Q: The target is a phytoene/squalene synthase family protein from Hyphomicrobiales.

Target sequence: MTHSSEALDPYIRQIRDADGDAERAAVLLTAPVFTLMRWRDVFTQHCRRAVFDEGVIYLDTLAHTLGQVRHRGNLAGTMGMASATTTLLGIIDRAGA

Starting nanobody sequence: QLQLVESGGGLVQAGGSLRLSCTASGSTDLMGWFRQGPGKEREFVAYIVLNDGFTYYADSVKGRFTISRDNAKNTLYLQMNSLKSEDTAVYYCAAIAWRGGRITRVWGKGTRVTVSS

Co-folded model of the target and the binder:
């Protein structure tokens, strides 16, 4: 009921309808962080359905990093975020070649 | 073609400061800084999500570096304070932009930062 009565967020539509992992990666990297976290389970579900494990890792790492920044800004969370971001950028780069 | 032009690199003493700039030739959706030190892989430094202005920093630079953007000038900045020898690297600007449903990803040519002790 609630889901059927609400307009889908444009980024959710874009990742749902994505035609490959490069497009999915670009959605995750360019969508507002608030949107990604508000709808994290939905974004994760679309990544899992597409077998886009790098996207699931990115979303999990983002959520963890935001928790770490709030508590203490730990090196582990930030290093994980750097790796996850670089992985998605690499996927886009290879597709653009 | 979206292009990125970095500037502001140079030689600086440890403890000093530098400000890097990166000007994009058109609109972008995400911009960030990466660096590659001697004999190392390219690593993330900081990025900013243009839609909401949210920023992320590598732990190694947090508290010392500040990323910011001037939307009117399509220019990304990296203020680097309290520089250490391990900050020596070529610094690259990177951007992603959507163009009619197509992803455009661009790297700049890089600007060298050398921190001497």
């Amino acid at each position: 009921m609630t889901h059927s009565s609400e307009a889908l967020d444009p980024y959710i539509r874009q990742i749902r309808d994505a035609d490959g992992d490069a497009e999915r990666a670009a959605v995750l990297l360019t969508a507002p962080v608030f949107t990604l976290m508000r709808w994290r389970d939905v974004f994760t579900q679309h990544c899992r359905r597409a077998v886009f494990d790098e996207g699931v890792i990115y979303l999990d790492t983002l959520a963890h990093t935001l928790g770490q920044v709030r508590h203490r800004g730990n090196l582990a969370g930030t290093m994980g975020m750097a790796s996850a971001t670089t992985t998605l950028l690499g996927i886009i780069d290879r597709a653009g070649a | 073609q979206l292009q990125l032009v970095e500037s502001g690199g140079g030689l600086v003493q440890a403890g000093g400061s530098l400000r890097l700039s990166c000007t994009a030739s058109g609109s972008t959706d995400l911009m960030g800084w990466f660096r590659q030190g001697p004999g190392k892989e390219r690593e993330f430094v900081a990025y900013i999500v243009l839609n909401d202005g949210f920023t992320y920093y590598a732990d190694s630079v947090k508290g010392r570096f500040t990323i910011s953007r001037d939307n009117a000038k399509n220019t990304l900045y990296l203020q680097m304070n309290s520089l250490k020898s391990e900050d020596t690297a070529v610094y690259y600007c990177a951007a992603i932009a959507w163009r009619g449903g197509r992803i455009t990803r661009v790297w700049g040519k890089g600007t060298r930062v050398t921190v001497s002790s």

A: All structures and binding outcomes here are computed predictions, not experimental measurements.

Q: Give me a call on the binder substitution R105N: keep, cut, or indifferent?

A: Cut; predicted binding is far worse than for the starting design. The binder's Arg105 lies against the target's helical Ile92 and Asp93, forming a salt bridge with the latter. Asparagine is shorter and uncharged, so it probably loses that pairing, though the variant cannot be placed reliably on the target.

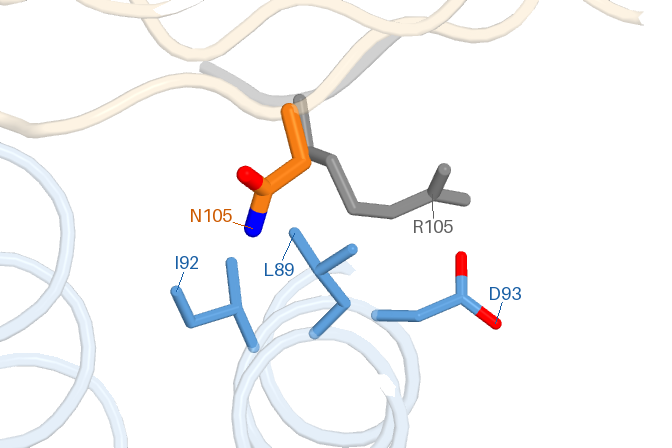
R105N overlaid on the earlier pose, with the old side chain gray, the new one orange, and target Leu89, Ile92 and Asp93 blue. Dashes in these pictures mark polar contacts in a single prediction; the discussion ignores those that don't recur across predictions.

Q: Which way does affinity move with Y56H and R105Y together?

A: Downward, in the prediction. Binder Tyr56 meets target Leu62, and histidine offers less nonpolar surface, while tyrosine at 105 lacks arginine's charge. The new binding geometry is uncertain, and either substitution could be responsible.

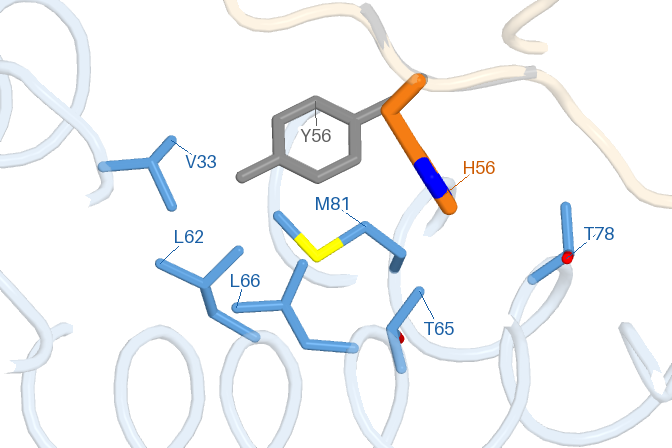
Y56H overlaid on the earlier pose, near target Val33, Leu62 and Met81.

Q: Is combining L30M, N51S and I103L likely to strengthen binding?

A: No, it is predicted to weaken it greatly. Binder Leu30 touches target Leu29 and Thr30, binder Asn51 hydrogen-bonds to target Tyr11, and binder Ile103 rests on target Ala22, Glu23 and Ala26. These mild-looking substitutions alter reach or branching at each site, but no dependable pose shows which matters.

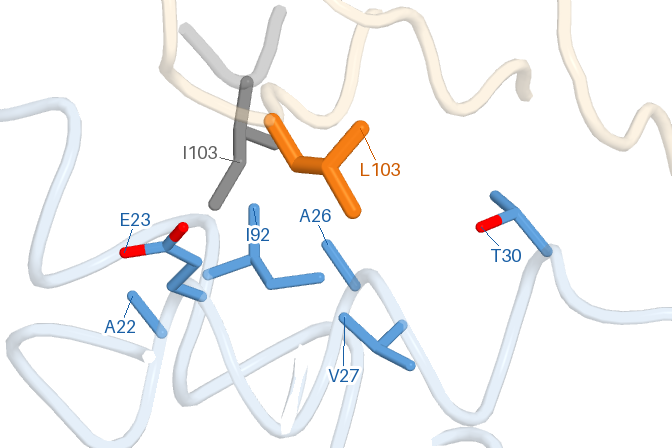
I103L overlaid on the earlier pose, near target Ala22, Glu23 and Ala26.

Q: Does the R105G variant lose affinity?

A: Yes, predicted affinity is lost. Glycine removes the side chain that reaches target Ile92 and Asp93, a plausible cause. With its placement unresolved, nothing explains why it costs less than asparagine.

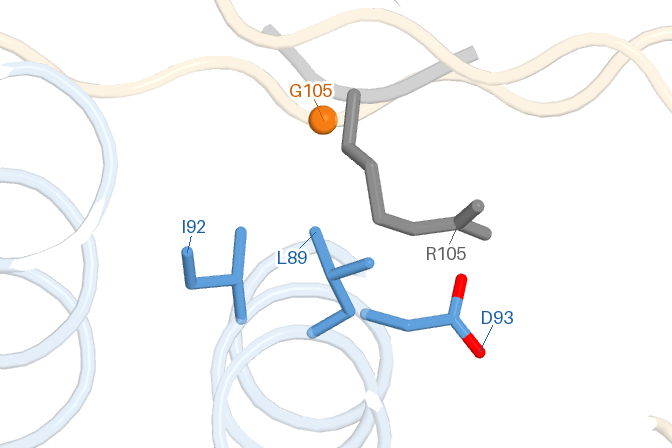
R105G beside target Leu89, Ile92 and Asp93.

Q: Is W98H with I103Y better, worse, or the same as the best design so far?

A: Worse, as modelled. Binder Trp98 spreads over Glu23, Ala26 and Val27 of a target helix and hydrogen-bonds to its Thr30. Histidine would cover less of that helix, and tyrosine at 103 may crowd it. There is no trustworthy pose to check either idea against.

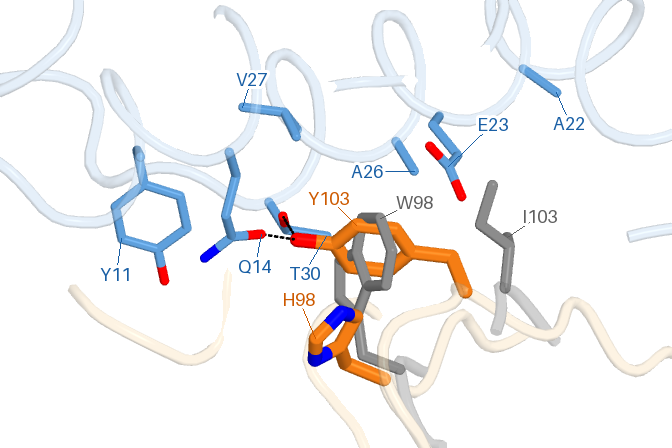
W98H and I103Y beside target Ala22, Glu23, Ala26, Val27 and Thr30.

Q: What is your call on R105E: keep, cut, or indifferent?

A: Cut; computed binding worsens sharply. Glutamate would put a negative charge where arginine pairs with the target's negative Asp93. Repulsion is a reasonable inference, although the variant finds no clear position on the target.

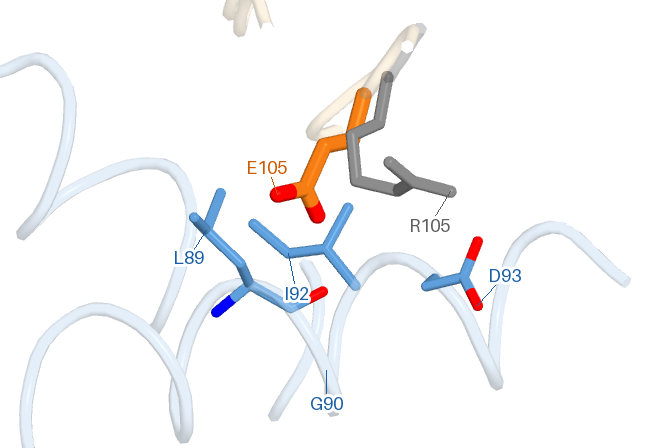
R105E overlaid on the earlier pose, near target Ile92 and Asp93.

Q: Where does affinity go with N51F, F54Y and I103Y?

A: Steeply downward, by prediction, with no settled binding mode. Phenylalanine at 51 cannot keep the hydrogen bond to target Tyr11, tyrosine at 54 adds a hydroxyl near target Val33, and tyrosine at 103 adds bulk by target Ala22 and Ala26. Their effects cannot be separated.

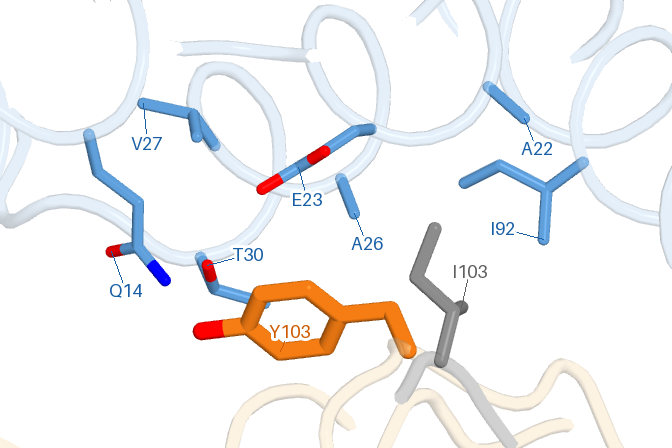
I103Y overlaid on the earlier pose, near target Ala22, Glu23 and Ala26.

Q: Are I96L, I103L and R105L together likely to strengthen binding?

A: No, they are expected to weaken it, so the start remains the best design so far. Binder Ile96 only grazes target Leu29, Thr30, Leu89 and Ile92. Leucine changes the branching there and at 103, and removes the charge facing target Asp93 at 105. Any of these might hurt; the new contacts are uncertain.

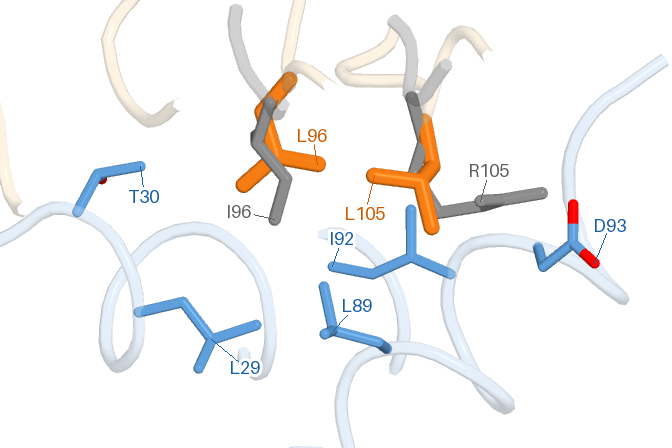
R105L and I96L beside target Leu29, Thr30, Leu89, Ile92 and Asp93.

Q: Does the variant with Y47F, N51M and I103M lose affinity?

A: No, it gains predicted affinity, and all three substitutions carry forward. Binder Phe47 gives up tyrosine's hydrogen bond to target Tyr58 but meets target Leu89 as well as Thr85. Binder Met51 loses the bond to target Tyr11 while staying against Pro32. Binder Met103 keeps target Ala22 and Ala26, with less contact to Glu23.

Elsewhere, binder Arg42 gains a salt bridge to target Asp93, binder Phe44 reaches target Leu89, and binder Tyr56 bonds to target Tyr58, while binder Trp98 slips off target Glu23. Nonpolar and flexible side chains may let the whole face settle better, but this step credits no single substitution.

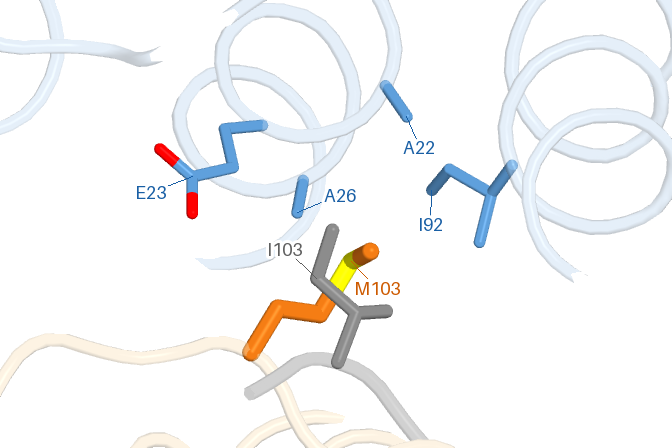
I103M beside target Ala22, Glu23, Ala26 and Ile92.

Q: Is F47S with W98Y better, worse, or the same as that design?

A: Far worse in the prediction, with no reliable placement. Serine removes the ring lying on target Thr85 and Leu89. Tyrosine replaces the larger indole that covers target Gln14, Ala26 and Val27 and bonds to Thr30. Shrinking both aromatic contacts probably costs too much buried surface.

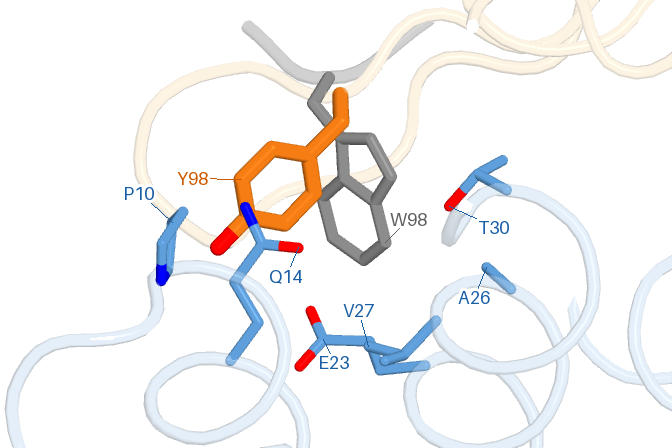
W98Y overlaid on the earlier pose, near target Gln14, Ala26, Val27 and Thr30.

Q: Keep, cut, or indifferent on R102L?

A: Cut; modelled binding worsens. Binder Arg102 forms a salt bridge with target Glu23, whereas leucine finds no lasting partner. Binder Tyr56 also loses its bond to target Tyr58, and binder Ile96 trades target Ile92 for Thr30, among other shifts. A long, polar side chain seems better suited to this acidic patch.

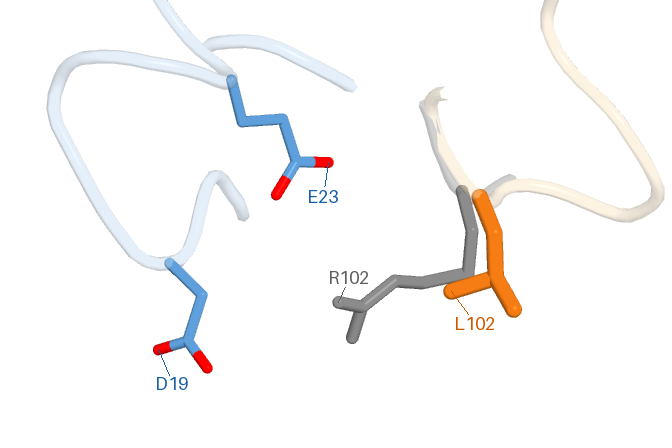
R102L beside target Asp19 and Glu23.

Q: Which direction does affinity take with T104L?

A: Upward, as computed, so the substitution is kept. Neither threonine nor leucine here touches the target consistently. Binder Arg105 gains contact with target Ala95, and the bridge from binder Arg102 to target Glu23 drops out, suggesting that the bridge itself is dispensable. These contacts do not explain the gain.

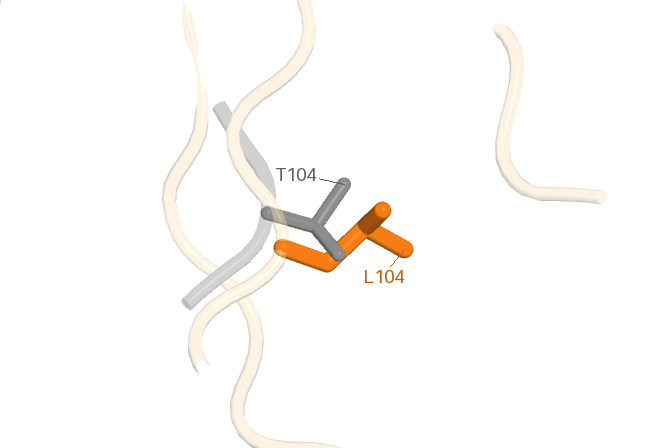
T104L, with no target residue close enough to be drawn.

Q: Is L30N likely to strengthen binding?

A: No, it is predicted to weaken it severely. Binder Leu30 sits against target Leu29. Asparagine is similar in size but polar, and burying its amide against a hydrocarbon is probably costly. The variant's own contacts cannot be established.

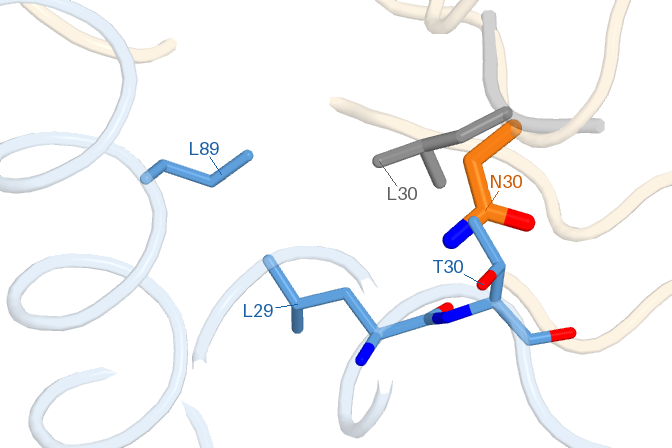
L30N overlaid on the earlier pose, near target Leu29, Thr30 and Leu89.

Q: Does pairing D52K with M103S lose affinity?

A: Yes, a large loss is predicted, and the pose becomes uncertain. Binder Asp52 hydrogen-bonds to the backbone of target Val33, and lysine cannot take over as an acceptor. Serine at 103 is probably too short to cover target Ala22, Glu23 and Ala26 as methionine does. Either could account for the drop.

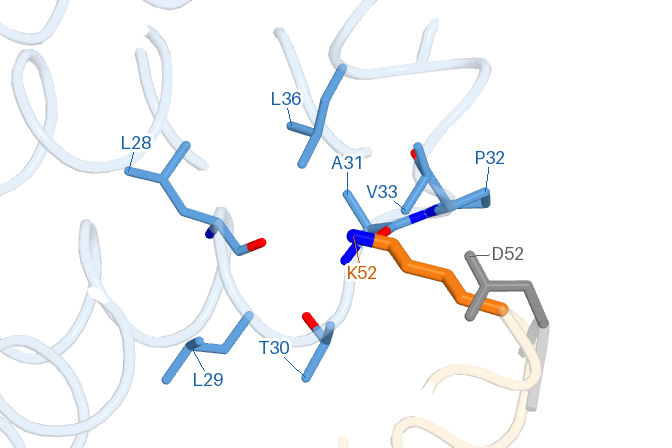
D52K overlaid on the earlier pose, near target Ala31, Pro32 and Val33.

Q: Is F54M with R105S better, worse, or the same as the best design so far?

A: Better, by prediction, and both carry forward. Binder Phe54 touches target Val33 and Leu75; methionine keeps only Val33. Binder Arg105 bonds to the backbone of target Ile92 and lies along Ala95 and Gly96; serine merely brushes Ile92. Meanwhile binder Leu30 gains target Thr30 and binder Phe47 gains target Leu29 and Thr85, though binder Tyr56 loses its bond to target Tyr58.

Unlike in the earlier steps at 105, the arginine being replaced no longer pairs with target Asp93, which binder Arg42 has picked up. That may free the position, but neither substitution is tested alone.

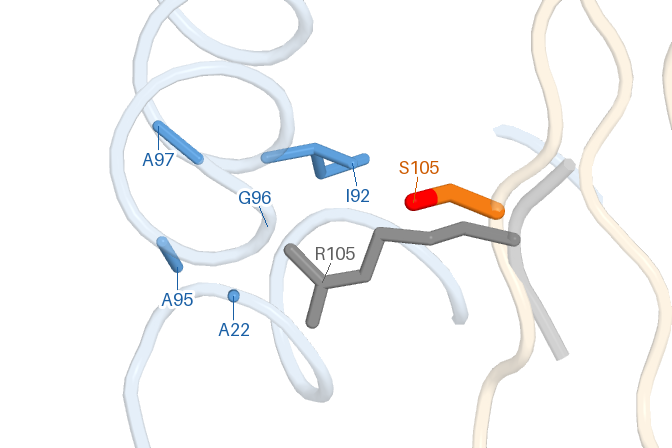
R105S beside target Ile92, Ala95 and Gly96.

Q: Give me a call on F47Y: keep, cut, or indifferent?

A: Cut; expected binding worsens. Both rings contact target Leu29, Thr85 and Leu89, but the added hydroxyl gains no hydrogen bond to the target. Binder Ile96 loses target Ile92, and binder Arg102 loses its bond to the backbone of target Asp17 and its close fit against Glu23. The hydroxyl may shift how the binder sits.

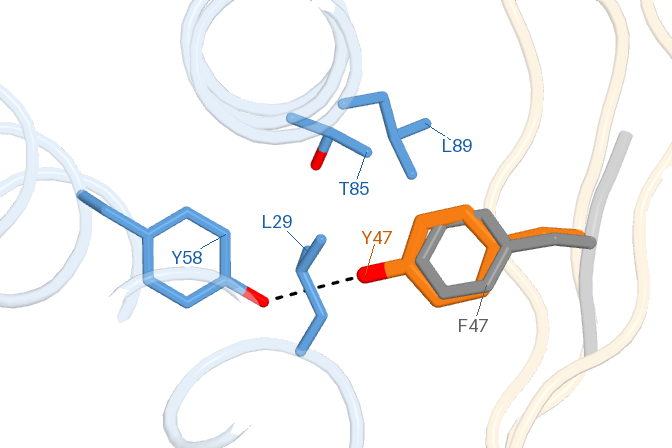
F47Y beside target Leu29, Tyr58, Thr85 and Leu89.

Q: Which way does affinity move when F47Y comes with M54S?

A: Far downward, as modelled. Binder Tyr47 now bonds to target Tyr58, but binder Ser54 hardly reaches target Val33. Binder Arg102 lets go of target Asp17 and Glu23, while binder Lys62 gains a bond to the backbone of target Gly77. The drop exceeds that of F47Y alone, suggesting that nonpolar cover from position 54 matters more than these new hydrogen bonds.

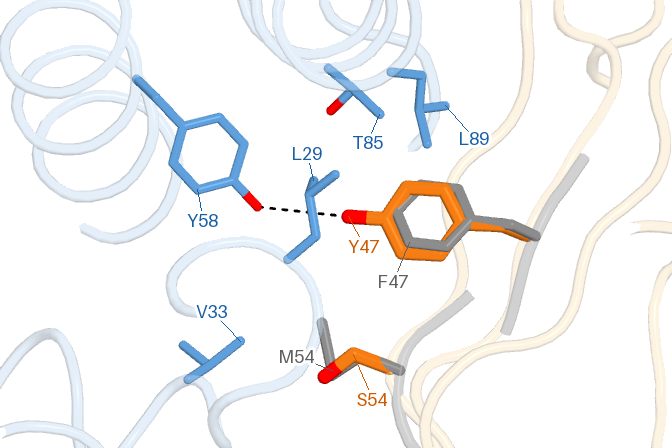
F47Y and M54S beside target Leu29, Val33, Tyr58, Thr85 and Leu89.

Q: Is L30V with Y56L likely to strengthen binding?

A: No, predicted binding is much weaker. The shorter valine keeps target Thr30 but loses Leu29, while leucine at 56 keeps target Met81 and adds Thr85. Among other shifts, binder Phe44 moves from target Leu89 to Ala82, and binder Arg42 loses its salt bridge to target Asp93. That rearrangement may be the cost, though either substitution could drive it.

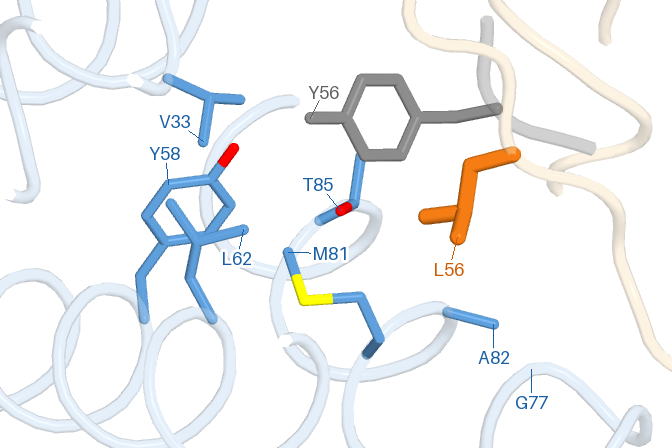
Y56L beside target Tyr58, Leu62, Met81 and Thr85.

Q: Which design ranks highest overall?

A: The one carrying Y47F, N51M, F54M, I103M, T104L and R105S. Its predicted binding is far better than the start's, with moderate confidence in the modelled interface.

Its sequence: QLQLVESGGGLVQAGGSLRLSCTASGSTDLMGWFRQGPGKEREFVAFIVLMDGMTYYADSVKGRFTISRDNAKNTLYLQMNSLKSEDTAVYYCAAIAWRGGRMLSVWGKGTRVTVSS

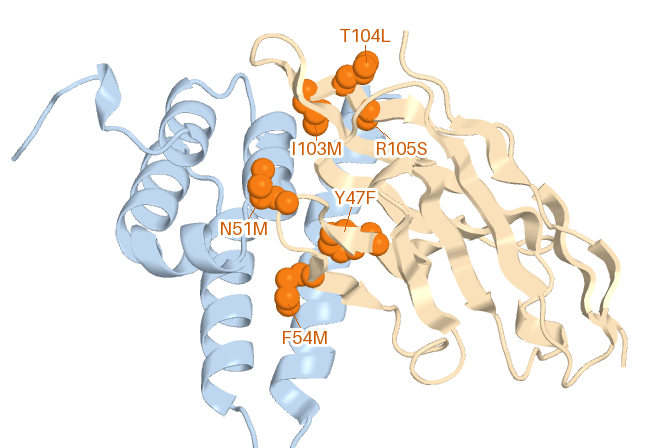
The whole final complex, with the target pale blue, the binder pale orange, and side chains that differ from the start as orange spheres.

Q: What does this target want from a binder?

A: The predictions favor a nonpolar center on the target's helices. That means binder Leu30 against target Leu29 and Thr30, and phenylalanine rather than tyrosine at 47 against target Leu29, Thr85 and Leu89. Binder Trp98 covers target Ala26 and Val27 and bonds to Thr30, with a flexible methionine at 103 beside it. Methionines at 51 and 54 cover target Pro32 and Val33. Support for those methionines and the tryptophan comes from combined substitutions, while leucine at 104 helps on its own without a steady contact.

Around that center, the favored design matches polar groups: binder Asp52 to the backbone of target Val33, binder Arg102 near target Glu23, and an arginine for target Asp93, supplied from 105 at the start and 42 at the end.

The predictions argue against a polar residue at 30, leucine at 102, and removing or reversing the charge at 105 while it pairs with target Asp93. They also disfavor combinations that shrink Trp98, put tyrosine at 103, or cut 47, 54 or 103 down to serine.